Q: The target is tRNA pseudouridine synthase B from a candidate-phylum bacterium, and the binder is a 93-residue minibinder.

Target sequence: MHDRGAACRGDAGRARGGPRCARRRPRGASRRGIEEVSQKVGASGVLVVDKGPGATSFDVVARVRRQLRVRRVGHAGTLDPGATGVLPVLIGEATKLTPYLVDQDKEYVAMVRFGLTTDTHDISGRVLAETTVSRLERHLLVEACRPFIGRIKQVPPMYSALHHEGRRLYELAREGIVVHREPREVIVRSIVVEEVSPPRATLRVVCGKGTYVRVLAADLGAALGYGAAVERLVRCRVGPFDLADAMPWADVTDGDAELMWSRLKPPESALVGWRRITLDDRAAHAFMHGQAVELPAPASGEDGAHVRVHGAAGALIGVGAVIAGGRQVKPLRILHADRPGTRVLPA

Starting design: EKEVTLLLQKPLPESMLTVFPEDDEEDEELDEKATKVGKLIEKLFSSPKPEEVMKELEELGVEMEEPDENDEEVVDIMEDPENALKIRFKFKD

How does this design sit on the target?

A: The structures are models, and whether a substitution strengthens, weakens or maintains binding is computed, not measured. Binder Leu6 and Ala34 lie against target Phe58, while binder Phe45, Met54, Met64 and Leu85 cover a patch around target Leu169, Tyr170 and Ala173. Acidic binder side chains form salt bridges with target arginines, including Arg71, Arg168 and Arg174.

Q: The first trial is I77V, in the binder's third helix. What happens?

A: Predicted affinity is about the same, so the starting design stays. Ile77 rests against target Lys96; the smaller valine keeps that contact and also meets target Arg72 and Thr95. Either branched hydrophobic side chain seems to fit.

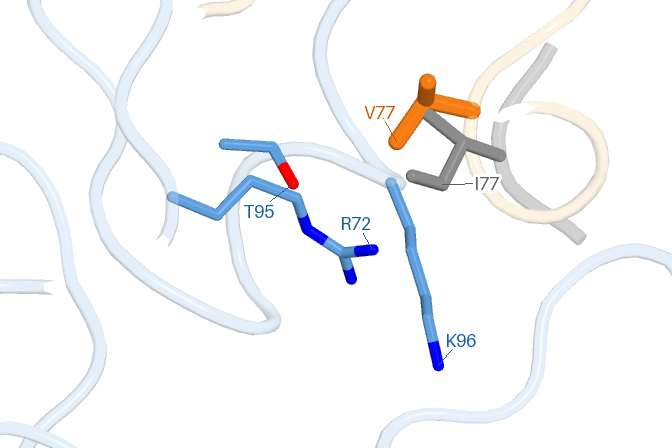
The I77V substitution, with the old side chain in gray, the new one in orange, and target Arg72, Thr95 and Lys96 in blue. Dashes in these pictures mark polar contacts in a single prediction; the text follows the consensus of the predictions, so the two can differ.

Q: What about E25D, in a binder loop?

A: It is computed to be roughly neutral and is not kept. Glu25 forms a salt bridge with target Arg24, whereas the shorter aspartate only grazes target Arg69. Binder Asp31 also loses its pairing with target Arg65, so these particular bridges may contribute little.

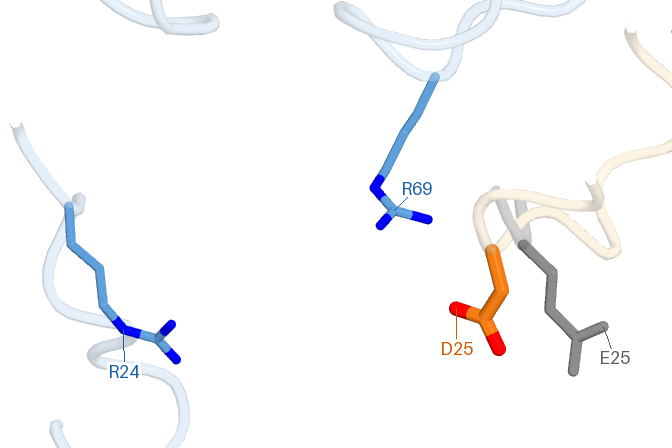
The E25D substitution with target Arg24 and Arg69.

Q: How does F45R fare in the first helix?

A: Predicted affinity decreases, and phenylalanine stays. Phe45 lies against target Leu162 and Leu169, with a backbone hydrogen bond to Tyr159. Arginine instead meets target Thr78 and pairs with Asp80. The binder shifts, and its Glu51 loses a backbone bond to target Ala173. The new salt bridge apparently cannot replace the hydrophobic fit and backbone bonds.

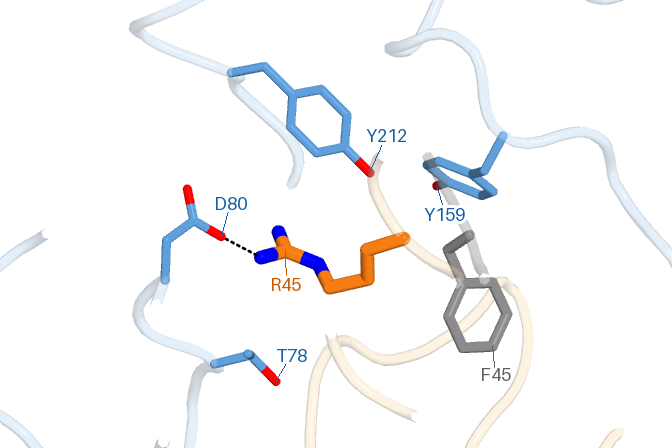
F45R, with the old binder laid onto the new pose, beside target Thr78, Asp80, Tyr159 and Tyr212.

Q: And S15D, in the second strand?

A: This substitution is computed to be unfavorable and is dropped. Ser15 lightly brushes target His75 and Thr78. Aspartate lies against target Lys209 without forming a salt bridge, and neighboring binder Glu14 loses contact with target Val102. A charge here may disturb how the adjoining loop sits.

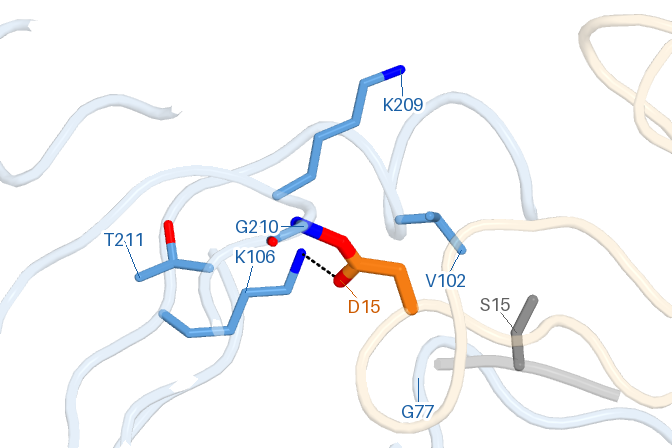
S15D, with the old binder overlaid on the new pose, near target Val102, Lys209 and Gly210.

Q: E26K reverses a charge in a loop. What is the result?

A: Predicted affinity hardly changes, so Glu26 remains. Neither side chain has a lasting contact with the target, which probably explains the tolerance. Elsewhere, binder Asp76 gains a salt bridge to target Arg72 but also approaches the like-charged Glu93.

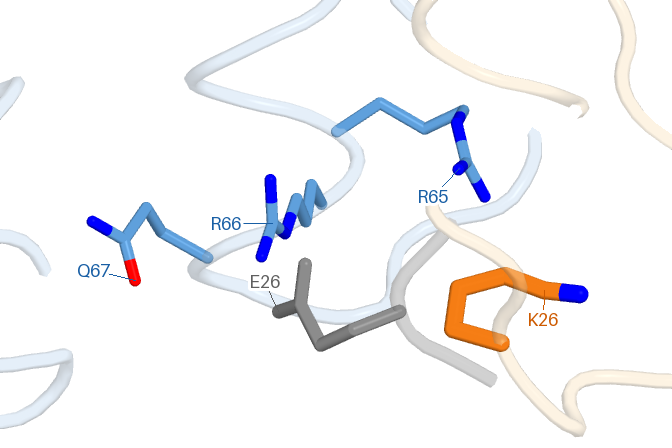
The E26K substitution with target Arg65, Arg66 and Gln67.

Q: What does L44A do in the first helix?

A: It decreases predicted affinity and is set aside. Leu44 only skims target Ala173, and alanine makes no steady contact. Binder Ser46, Glu51 and Met54 also lose interactions with target Met158, Ala173 and Arg174, respectively. Leucine may therefore help position the first two helices against the target.

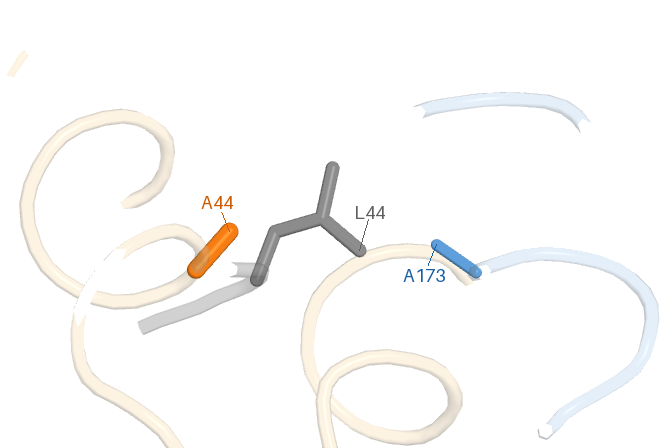
The L44A substitution beside target Ala173.

Q: How does the trial of M78F, just after the third helix, come out?

A: Predicted affinity is essentially unchanged, and the starting design is still the best design so far. Both side chains make only glancing contact with target Arg333. The pose moves: binder Ile77 gains a backbone hydrogen bond to that arginine, and binder Phe45 trades packing against target Leu162 for Tyr159.

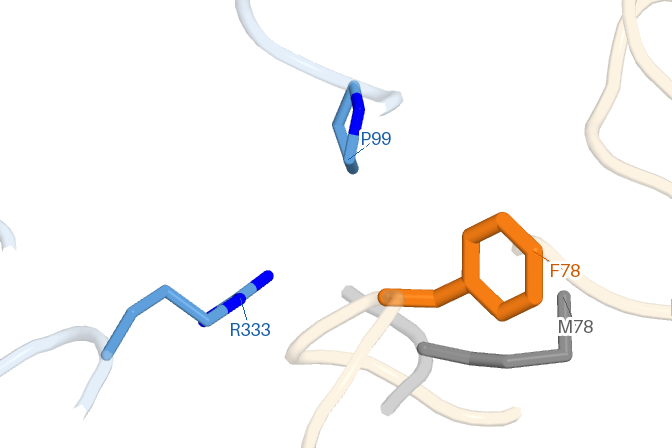
The M78F substitution with target Pro99 and Arg333.

Q: What about L6F, in the first strand?

A: Predicted affinity increases, making this the best design so far. Leucine and phenylalanine both contact target Phe58, but an aromatic ring plausibly offers it a broader surface. Binder Leu17 also gains contacts with target Gly74 and Thr98, while binder Phe45 loses target Leu162, so the effect may not be purely local.

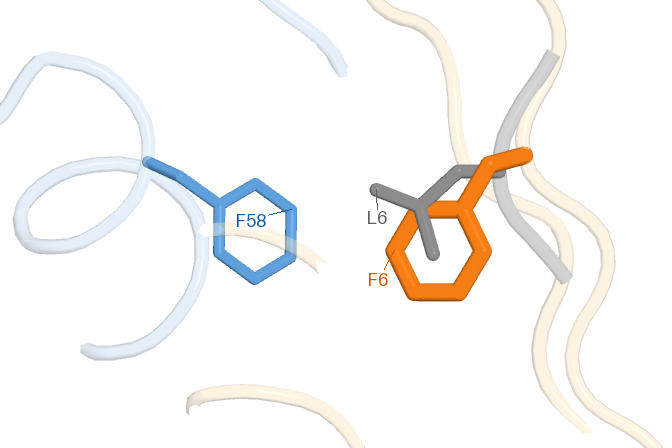
The L6F substitution beside target Phe58.

Q: With Phe6 carried forward, what does M16N do in the second strand?

A: It is computed to be unfavorable, so methionine stays. Met16 touches target Phe58 and makes a backbone hydrogen bond with His75. Asparagine keeps the bond but leans on His75 instead of Phe58, and binder Leu17 loses target Thr98. A polar amide seems less suited to this spot than a flexible, nonpolar chain.

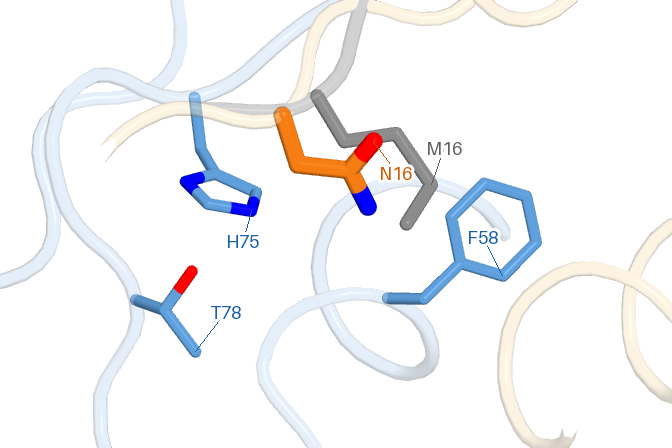
The M16N substitution with target Phe58, His75 and Thr78.

Q: And F20Y, in the loop after that strand?

A: This one is computed to be favorable and joins L6F in the best design so far. Phe20 lies against target Arg65, Arg71 and Val73, with a backbone bond to Arg71. Tyrosine loses the Val73 contact, keeps the rest and adds a further hydrogen bond to Arg71 involving the backbone. Binder Glu14 also gains one to target Thr78. The extra bonding may explain the gain, though no specific role for the hydroxyl is evident.

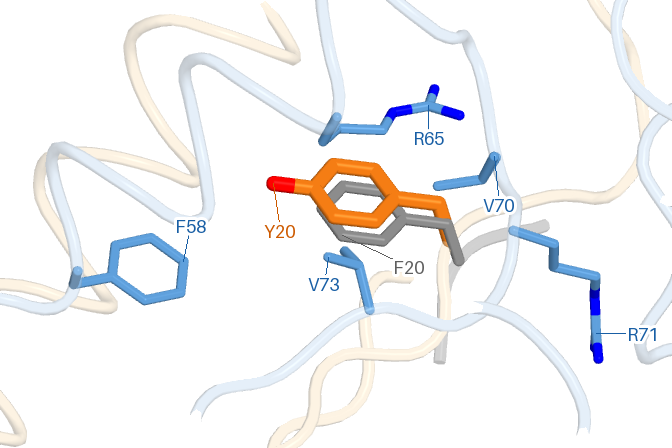
The F20Y substitution with target Arg65, Arg71 and Val73.

Q: What follows from M64F, in the third strand?

A: Predicted affinity increases, and the substitution is carried forward. Both residues rest on target Tyr170, where a rigid aromatic ring may fit better than methionine. Farther away, binder Tyr20 picks up target Val73, and binder Glu79 gains a hydrogen bond to target Tyr100 and contact with Arg333.

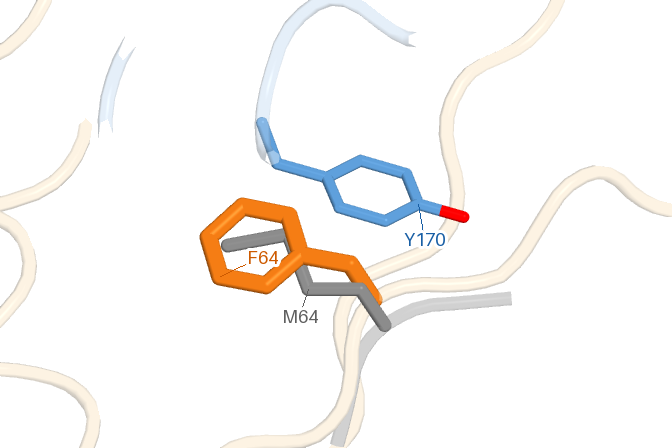
The M64F substitution beside target Tyr170.

Q: How does G38T fare in the first helix?

A: Predicted affinity decreases sharply against the best design so far, so glycine stays. Gly38 scarcely reaches target Phe58, whereas threonine presses against it. The binder shifts, and its Leu12, Met16 and Leu17 lose packing against target Ser160, Phe58 and Thr98, respectively. Glycine probably leaves room for the target's ring that a branched side chain takes away.

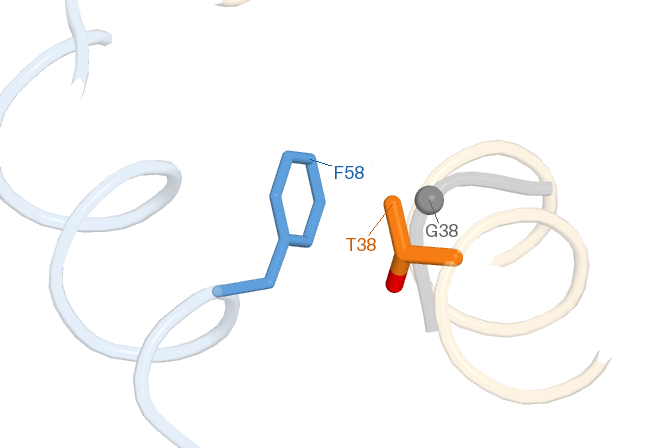
The G38T substitution beside target Phe58.

Q: What happens with M16H, back in the second strand?

A: It is computed to be strongly unfavorable and is discarded. Histidine keeps methionine's contact with target Phe58 and backbone bond with His75, and adds packing and a hydrogen bond to His75. Yet binder Leu17 loses target Thr98 and binder Asp31 loses its salt bridge to target Arg69, just as with asparagine. Loss of Phe58 contact cannot explain both results; more likely, either polar replacement disturbs how this stretch is seated.

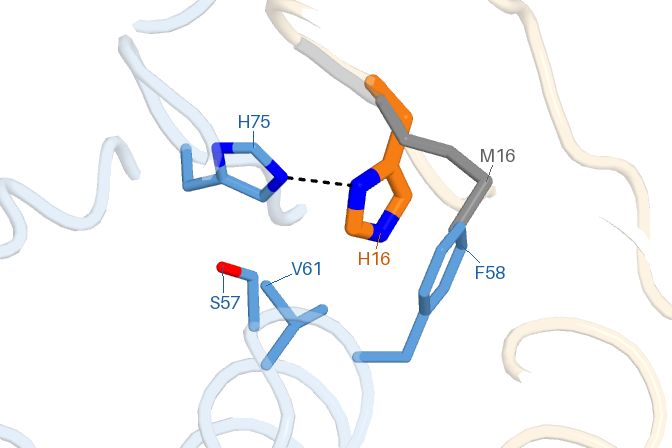
The M16H substitution with target Ser57, Phe58, Val61 and His75.

Q: What about E51R, in the second helix?

A: Predicted affinity decreases, and Glu51 is retained. Both residues bond to the backbone of target Ala173 and touch Gly176, and arginine adds a hydrogen bond to the backbone of Glu175. However, binder Pro50 and Leu12 lose packing against target Tyr159 and Ser160. The local contacts do not explain the decrease, though a positive charge may be unwelcome on this arginine-rich surface.

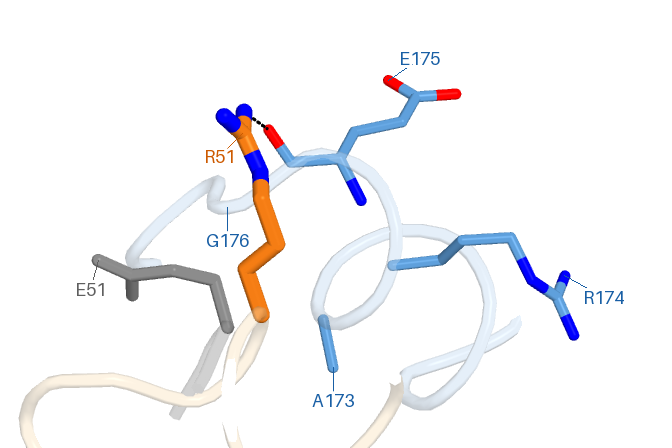
The E51R substitution with target Ala173, Arg174, Glu175 and Gly176.

Q: And the trial of V19Y, in the second strand?

A: There is a large decrease in predicted affinity, so valine stays. Val19 sits against target Arg71, while tyrosine meets Arg72 in a shifted pose. Binder Tyr20 loses its packing against target Arg71 and Val73, and binder Glu14 loses a hydrogen bond to target Thr78. The bulky ring seems to displace the strand.

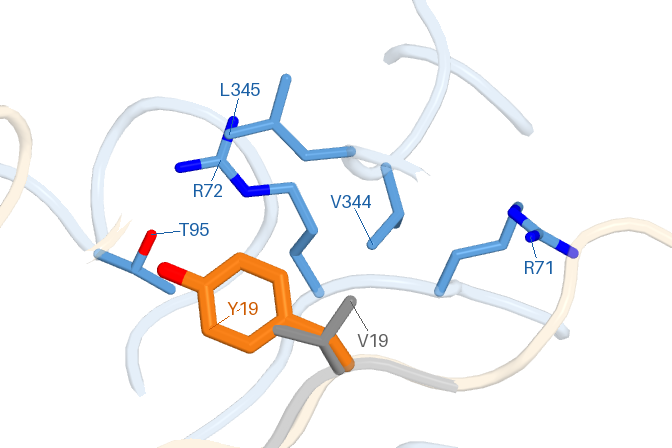
The V19Y substitution with target Arg71, Arg72 and Thr95.

Q: Which design is best overall?

A: The one combining L6F, F20Y and M64F. Its predicted affinity is far higher than the starting design's, and its interface is modelled with confidence.

Final design: EKEVTFLLQKPLPESMLTVYPEDDEEDEELDEKATKVGKLIEKLFSSPKPEEVMKELEELGVEFEEPDENDEEVVDIMEDPENALKIRFKFKD

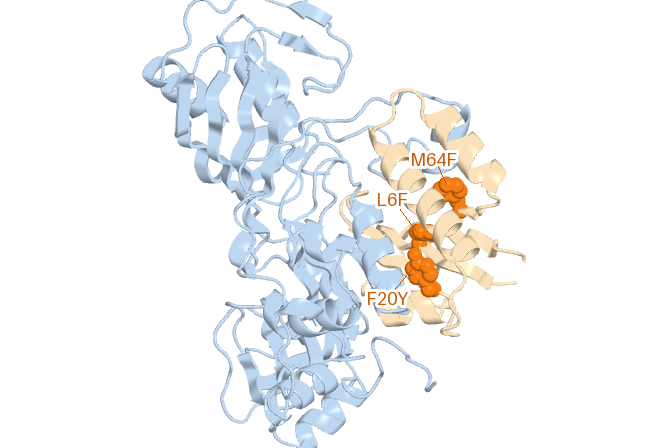
The whole final complex, with the target in pale blue, the binder in pale orange, and the side chains changed by L6F, F20Y and M64F as orange spheres.

Q: So what does this target want from a binder?

A: The predictions favor aromatic side chains against its own rings: binder Phe6 on target Phe58, and binder Phe64 on target Tyr170. They also favor backbone pairing of binder Met16, Thr18 and Tyr20 with target His75, Val73 and Arg71. Among the variants tried, that stretch does best with small, uncharged Ser15, nonpolar Met16, compact Val19 and tyrosine at position 20.

In the binder's first helix, the predictions favor glycine at 38 and large hydrophobic residues at 44 and 45. Around these sit acidic binder residues such as Glu58, Glu66 and Glu73, paired with target arginines. Binder positions 25, 26, 77 and 78 tolerate the substitutions tried, without predicted gain.

The changes to avoid, by these predictions, are bulk at binder positions 19 and 38, polar residues at 16, a trimmed side chain at 44, negative charge at 15, and arginine at 45 or 51. A new hydrogen bond or salt bridge appears to be a poor trade when the surrounding interface loses its fit.